The target is an antibiotic biosynthesis monooxygenase from Candidatus Aeolococcus gillhamiae, possibly a single domain of it. Its site combines a helical stretch with neighbouring strands and loops, and the starting design, a 68-residue minibinder, meets it with three strands and a loop.

Target sequence: MAVAFLFEAEGADGSQYDEVMRGIGRAELDSDTPEGIISHIAGPTATGWRVVDVWESEEQAGRFYGSESFQKAASILPAMQQHSWQLHRLETYKAVRATGA

Starting design: MPKLTDAVKKKIDAVVKEAEAKGKKPEVKELYEGDKVVAYVKVVLPSGEFVMFFNNNSPFNVIKPSLD

Modelled complex:
Amino acid sequence: MAVAFLFEAEGADGSQYDEVMRGIGRAELDSDTPEGIISHIAGPTATGWRVVDVWESEEQAGRFYGSESFQKAASILPAMQQHSWQLHRLETYKAVRATGA
Amino acid sequence: MPKLTDAVKKKIDAVVKEAEAKGKKPEVKELYEGDKVVAYVKVVLPSGEFVMFFNNNSPFNVIKPSLD
């Protein structure tokens, strides 16, 4: 069953996020994509940083988040609040391209 | 074959025991990825599911929610 994960890191910023993404080989589109990830969205909050991941299964998420490479890369972040839930419905629409592209 | 270290197993046991003492039903899963092992402990809470992840090398820095 598909699962969503929410992570929120108080005091984190985009440069720390970018460094984590480089550390797991995802600084560039389509590089080193974890098996089973459906969606990854990330952005600032008023006081920190928020990520939402959607996975095909909880086990695929667990293999990635529990991996040495992810945990080592993510160790530069402040402590995170984490929440997950099973998805009753998942619909994916075509990406909207930026108008200047 | 890779196995979780005793230190990591002790941390997992501590999370499991705390959750059980609070009347929760923690689930533990060990997963193999190539020559490495990872684990997670899942606890169902009113706010949703909390999942804590482990490997033999470094902890993921996640704040544990209240289990009450």

The structures here are computed, and each outcome is a predicted change in binding rather than a measurement. Substitutions are always in the binder, and each trial is compared with the working design, the best found so far.

## Trial 1

V38L and N61W together rank lower than the starting design. Binder V38, on strand 2, lies against target G66, while N61, in the loop, forms a backbone hydrogen bond with target M80. Both replacements add bulk, but the variant cannot be placed reliably, so crowding is only a possible explanation.

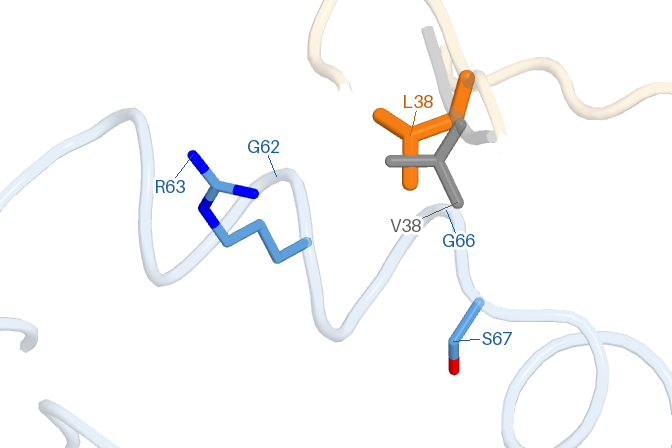
V38L near target G62, R63, G66 and S67, with the old side chain in gray, the new one in orange and target residues in blue. Throughout, dashed lines are the polar contacts of just the one model drawn; a bond that most other predictions lack is treated as absent in the text.

## Trial 2

The pair E33Q and K36Y is predicted to weaken binding. Binder E33 on strand 1 only grazes target R63, and K36 on strand 2 grazes target E68. Each substitution removes a charge opposite to its neighbour's, which could cost some attraction, though the new pose is too uncertain to tell.

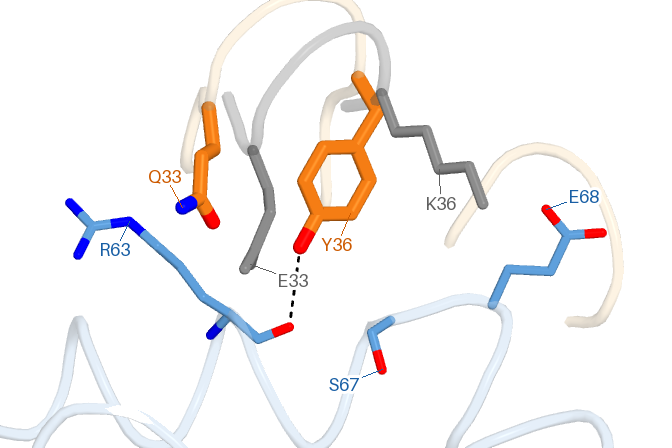
K36Y and E33Q near target R63, S67 and E68.

## Trial 3

With L31F and F53L, predicted affinity is lower. Binder L31 on strand 1 covers target E59, G62 and R63, and F53 on strand 3 rests on target F5, G62, Y65 and G66. Leucine may cover this flat, glycine-bearing patch less well than a ring, but no dependable pose emerges and the two effects cannot be separated.

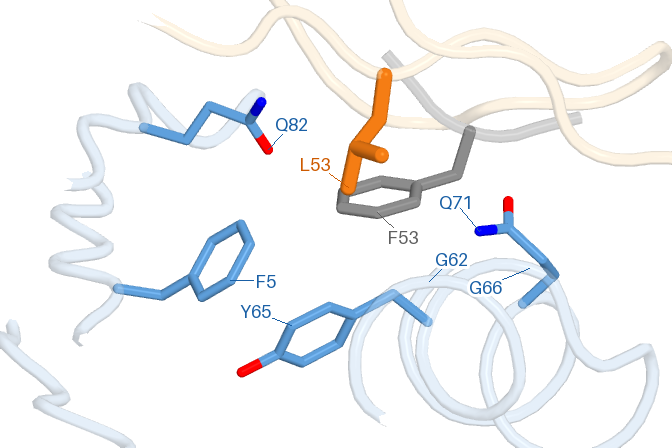
F53L beside target F5, G62, Y65, G66, Q71 and Q82.

## Trial 4

E33D with I63M ranks higher and becomes the working design. Binder D33 skims target R63, much as E33 did. In the loop, I63 lay along target A79, M80 and Q81 with a backbone hydrogen bond to M80, whereas M63 reaches into a hydrophobic cluster of target F7, Y65, F70 and M80.

The pose also shifts. Binder F50 now contacts target V3 and F5, and binder E49 leaves target S84 and the like charge of E58 to hydrogen-bond with H83. Better burial and less repulsion are plausible gains, though neither substitution is tested alone.

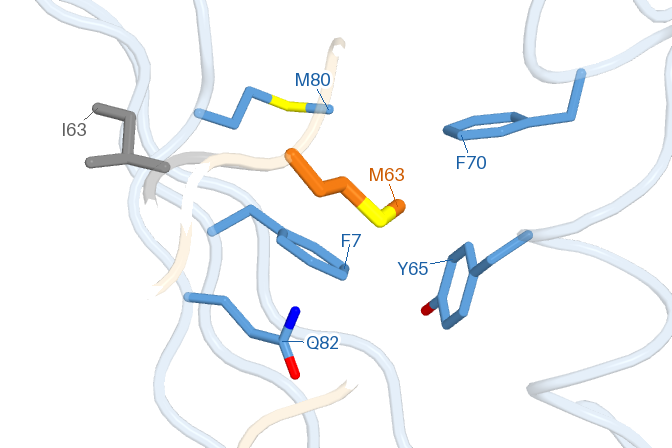
I63M among target F7, Y65, F70, M80 and Q82, with the old binder laid onto the new pose.

## Trial 5

Combining L31G and N61Y is predicted to destabilize the complex. Glycine removes the side chain covering target E59, G62 and R63, and may loosen strand 1. Binder N61 by now only brushes target A79. The variant's placement is unreliable, leaving the tyrosine's effect unknown.

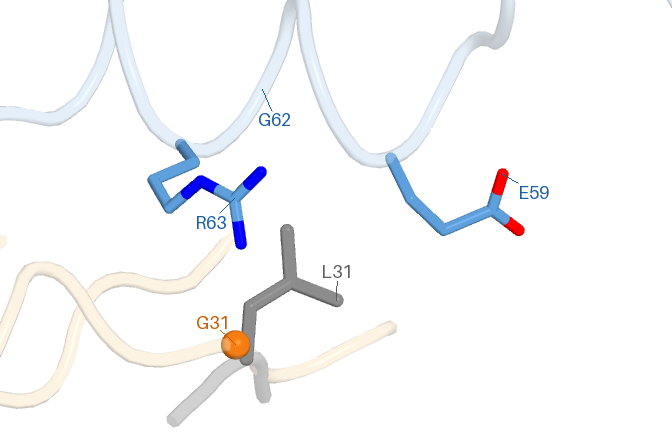
L31G beside target E59, G62 and R63.

## Trial 6

L31F and V38S are predicted to strengthen binding, and both are carried forward. Binder position 31 moves from target E59, G62 and R63 to R63 and G66, while the smaller S38 nearly lets go of G66. Binder D33 gains contact with target S67 and a hydrogen bond to the E68 backbone, despite their like charges, and binder Y40 stops packing on target E58.

The serine may make room for the ring over the helix. L31F also appears in lower-ranking trial 3, so its value probably depends on the pose and the accompanying changes.

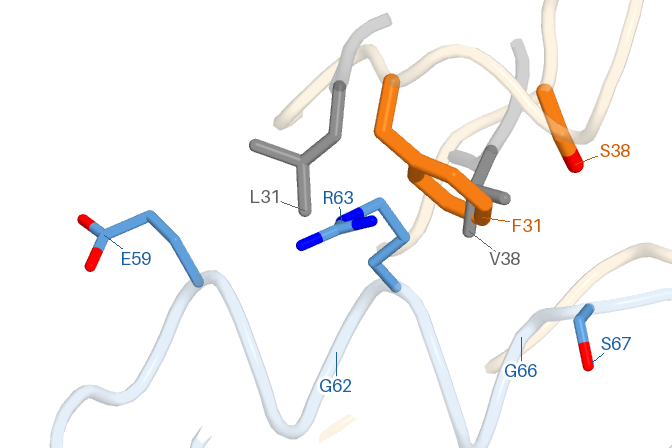
L31F and V38S against target E59, G62, R63, G66 and S67.

## Trial 7

Y40F, F50I and N57L give a much lower predicted affinity. On strand 2, binder F40 stays on target G62 but lacks the hydroxyl that bonded to target E58. On strand 3, I50 keeps the backbone pairing with target S84 and touches W85 and Q86, but loses the ring's contact with V3 and F5. L57 gives up a faint contact with target E68.

Binder N56 also loses its hydrogen bond to target G66, and binder V62 leaves target A74. Uncovering the hydrophobic V3 and F5 is one likely cost among several.

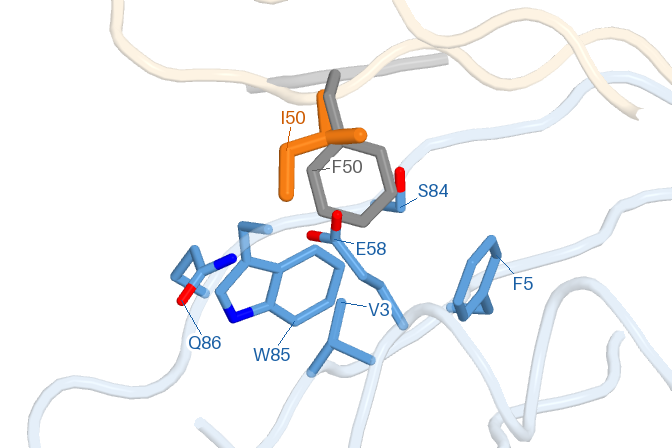
F50I with target V3, F5, E58, S84, W85 and Q86.

## Trial 8

A variant carrying Y32K and N61P ranks far lower, with an uncertain pose. Binder Y32 on strand 1 is at the fringe of target R63, and N61 has no lasting target contact, so lost contacts explain little. Lysine might repel the arginine, or proline might distort the loop.

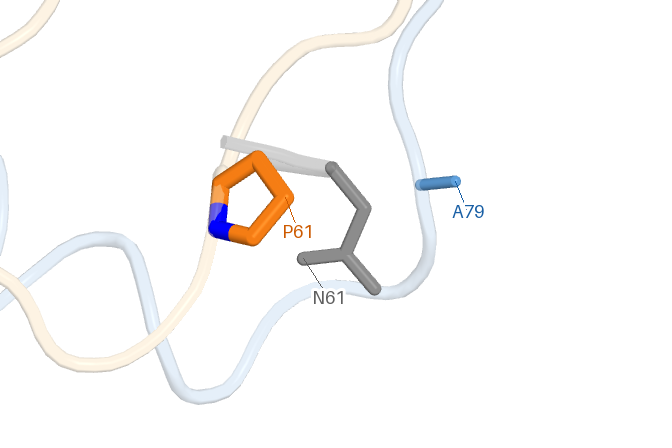
N61P near target A79.

## Trial 9

F50W and V62F are predicted to weaken binding sharply. Binder F50 sits on target V3, F5, S84 and W85, and V62 on target A74 and S75. They also make backbone hydrogen bonds, to target S84 and M80 respectively. Larger side chains could push these backbones apart, a tentative reading because the variant has no trustworthy pose.

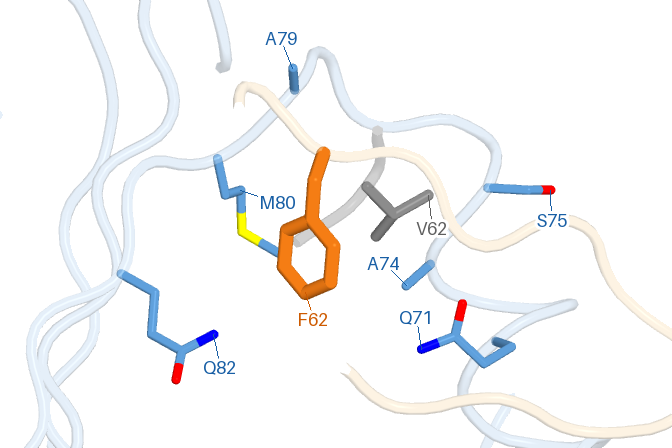
V62F near target Q71, A74, S75, A79, M80 and Q82, with the variant laid onto the earlier design's pose.

## Trial 10

Predicted affinity falls steeply with F54V and M63A. In the working design, binder F54 on strand 3 covers target G62, Y65 and G66, and M63 occupies the cluster of target F7, Y65, F70 and M80. Shortening both probably leaves hydrophobic surface unfilled, although the resulting complex cannot be modelled with confidence.

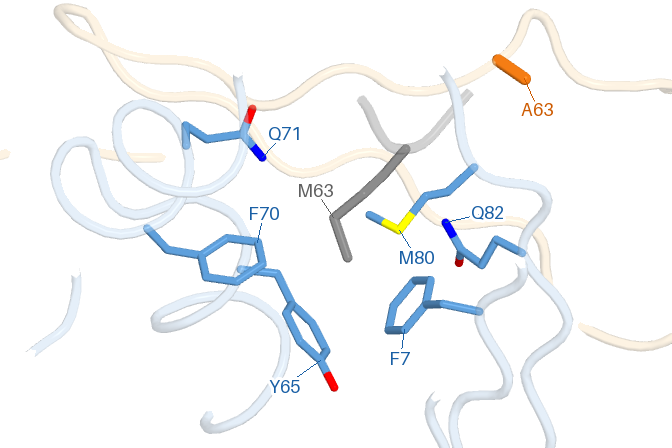
M63A near target F7, Y65, F70, Q71, M80 and Q82, with the variant laid onto the earlier design's pose.

## Trial 11

D33E, Y40F and N56Q together rank lower. Binder E33 lies against target R63, giving up the aspartate's contact with S67 and hydrogen bond to the E68 backbone. F40 touches target E59 and G62 but cannot hydrogen-bond to E58, and Q56 loses the asparagine's bond to the target G66 backbone.

Binder F31 and F54 also come off target G66, and binder K36 loses its salt bridge to target E68. The cost may be spread along the whole helical face.

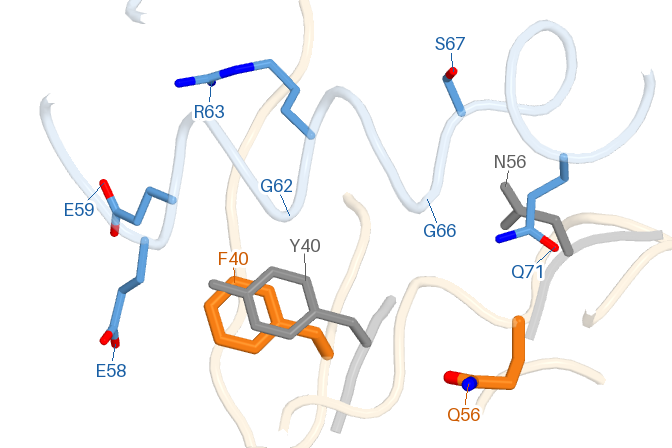
Y40F and N56Q near target E58, E59, G62, R63, G66, S67 and Q71.

## Trial 12

K36H plus F54Y is predicted to destabilize the complex. Histidine, shorter and mostly neutral, loses the lysine's salt bridge to target E68. Binder Y54 keeps target Y65 and G66 but leaves G62, perhaps to accommodate its hydroxyl. A new salt bridge from binder K29 to target E59 apparently does not offset these losses and that of the hydrogen bond from binder N56 to target G66.

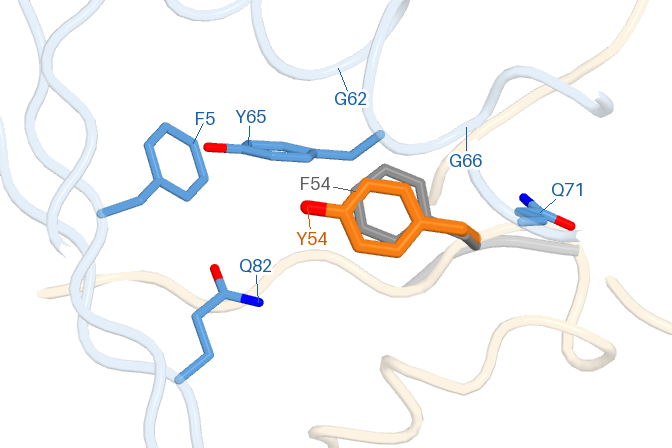
F54Y beside target F5, G62, Y65, G66, Q71 and Q82.

## Trial 13

With V62P and M63I, the design ranks far lower and its pose is doubtful. Binder V62 contacts target A74 and S75 and pairs with the M80 backbone. Proline has no amide hydrogen and restricts the chain, so it could disrupt this arrangement. Isoleucine also changes the shape offered to the hydrophobic cluster around target F7, and its share of the effect is unresolved here.

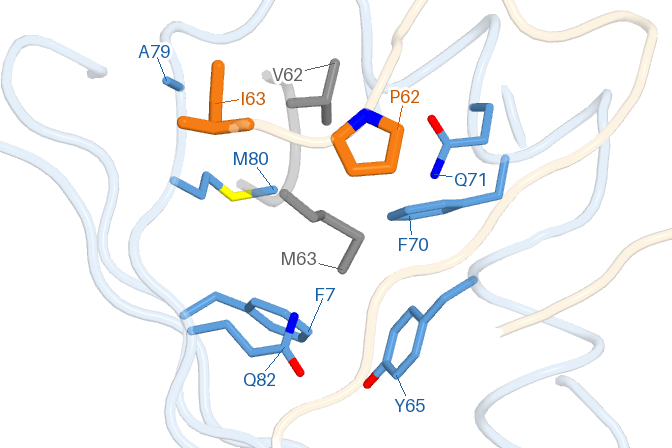
M63I and V62P near target F7, Y65, F70, Q71, A79, M80 and Q82, with the variant laid onto the earlier design's pose.

## Trial 14

K36R and N61W bring a large drop in predicted affinity. Arginine keeps the charge that pairs with target E68, but no reliable pose shows whether the salt bridge survives. Binder N61 has no persistent target contact, yet tryptophan, tyrosine and proline there all accompany uncertain poses. Asparagine may help shape the loop, though it is never changed alone.

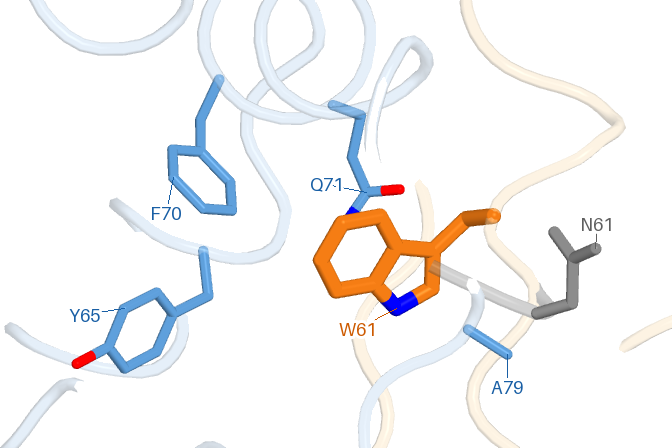
N61W near target Y65, F70, Q71 and A79, with the variant laid onto the earlier design's pose.

## Trial 15

N56V with P65Q leaves predicted affinity about unchanged, and neither is kept. Binder V56 loses the hydrogen bond to the target G66 backbone, while Q65 replaces the proline's packing on target Q82 with a hydrogen bond to its backbone. The two loop changes may cancel, or both may matter little.

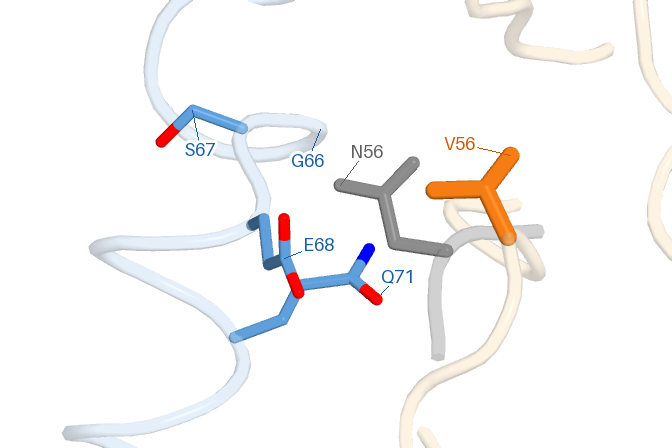
N56V near target G66, S67, E68 and Q71.

## Trial 16

F31M and E49R are predicted to weaken binding. Binder M31 contacts target G62 and R63 but no longer G66. R49 loses the glutamate's hydrogen bond to target H83 and only skims H83, S84 and W85. Binder Y40 regains packing on target E58, while binder D33 leaves target S67 and E68. A flexible chain may suit the helix less well than a ring, and an acid may suit H83 better than a base.

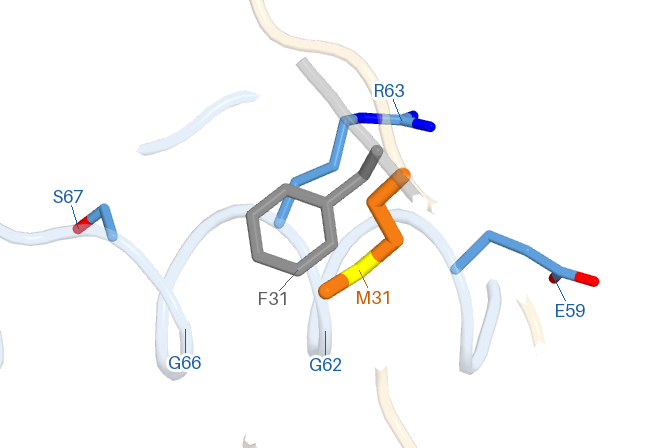
F31M against target E59, G62, R63, G66 and S67.

## Trial 17

E49D, N55F and M63I rank far higher, and this variant becomes the working design. The shorter binder D49 keeps the hydrogen bond to target H83 and now also packs against it. F55 on strand 3 lightly touches target G66, where asparagine had no steady contact. I63 retains target F7 and M80, exchanging Y65 and F70 for Q82.

Binder K29 gains packing and a salt bridge with target E59, although binder E27 nears the like-charged target E58. Binder F31 leaves target G66, and D33 loses its hold on target S67 and the E68 backbone. These mixed changes do not fully explain so large a gain, and no single substitution can be credited. Since isoleucine is accepted here, proline becomes the likelier problem in trial 13.

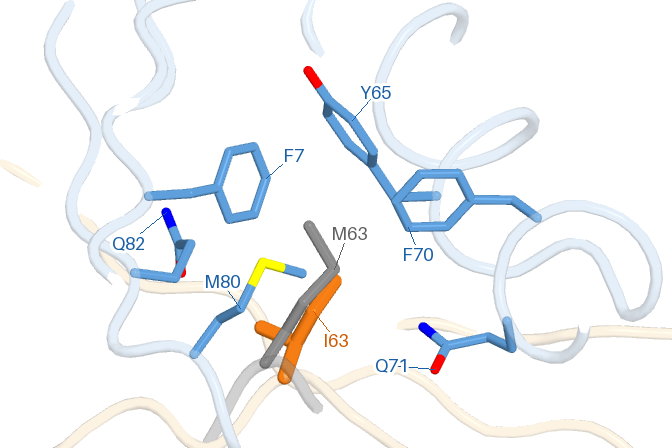
M63I among target F7, Y65, F70, Q71, M80 and Q82.

## Trial 18

Predicted affinity is lower with Y40F, F55Y and F60R. Binder position 40 stays on target G62, with no hydrogen bond to lose this time, and position 55 still just touches target G66. The clearest change is in the loop, where F60 spanned target Q71, K72 and S75 and R60 keeps only S75. Arginine may be poorly suited beside the positive K72. Binder V62 also moves from target L77 to S75, and binder P65 gains contact with target Q82.

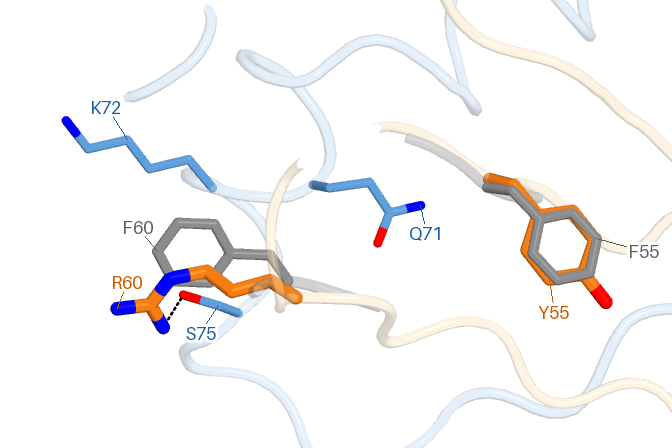
F60R and F55Y with target Q71, K72 and S75.

## Trial 19

F31Y, F60E and V62M rank lower as a set. Binder Y31 keeps target R63 but loses E59. E60 still lies on target Q71, K72 and S75, with no salt bridge to the lysine. M62 preserves the backbone hydrogen bonds to target Q71 and M80 and contact with A74, but trades L77 for S75.

Binder Y32 loses its backbone hydrogen bond to target R63, while binder Y40 and N56 gain bonds to target E58 and S67. Reduced hydrophobic contact may outweigh these polar gains.

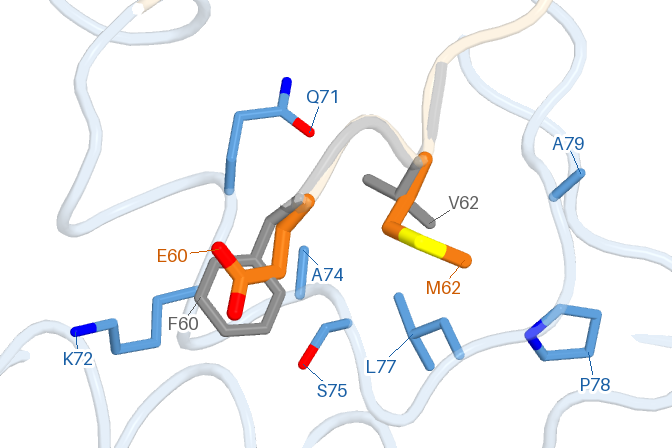
V62M and F60E near target Q71, K72, A74, S75, L77, P78 and A79.

## What the target wants

The best design is that of trial 17, which ranks far higher than the start and has a confidently predicted interface. It carries L31F, E33D, V38S, E49D and N55F, with position 63 back to isoleucine.

Final design: MPKLTDAVKKKIDAVVKEAEAKGKKPEVKEFYDGDKVSAYVKVVLPSGDFVMFFFNNSPFNVIKPSLD

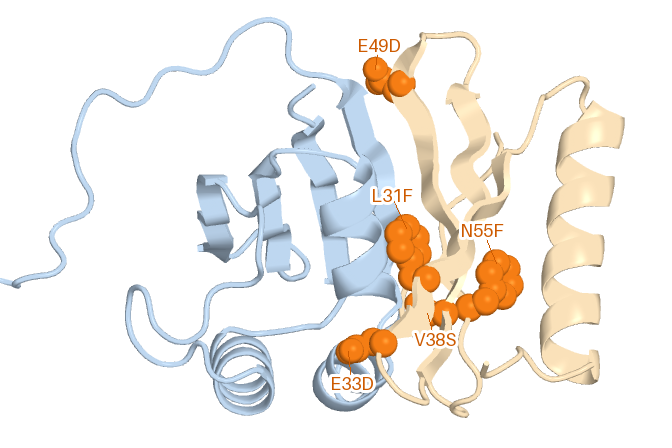
The whole final complex, with the target in pale blue, the binder in pale orange and side chains that differ from the start as orange spheres.

Because substitutions come in groups, preferences at single positions remain inferences. The predictions favor a hydrophobic centre supported by backbone pairing. Binder F50 covers target V3, F5 and W85 while pairing with S84, and binder M52 adds contact with target F5. Binder F54 lies flat over target G62, Y65 and G66. Position 63 suits a substantial nonpolar side chain, isoleucine or methionine, against target F7 and M80, with a compact valine at 62 whose backbone pairs with M80.

Around this centre, the predictions favor phenylalanine at binder 31 over target R63, alongside a small residue at 38, and at binder 60 over target Q71, K72 and S75. Binder lysines 29, 36 and 42 answer target E59, E68 and E58, and a short acid at binder 49 meets target H83.

They disfavor shrinking binder 54 and 63 together, enlarging 50 and 62 together, proline at 61 or 62, and aromatic residues at 61. Variants that remove the hydroxyl of binder Y40 or put a charge at 60 also rank lower.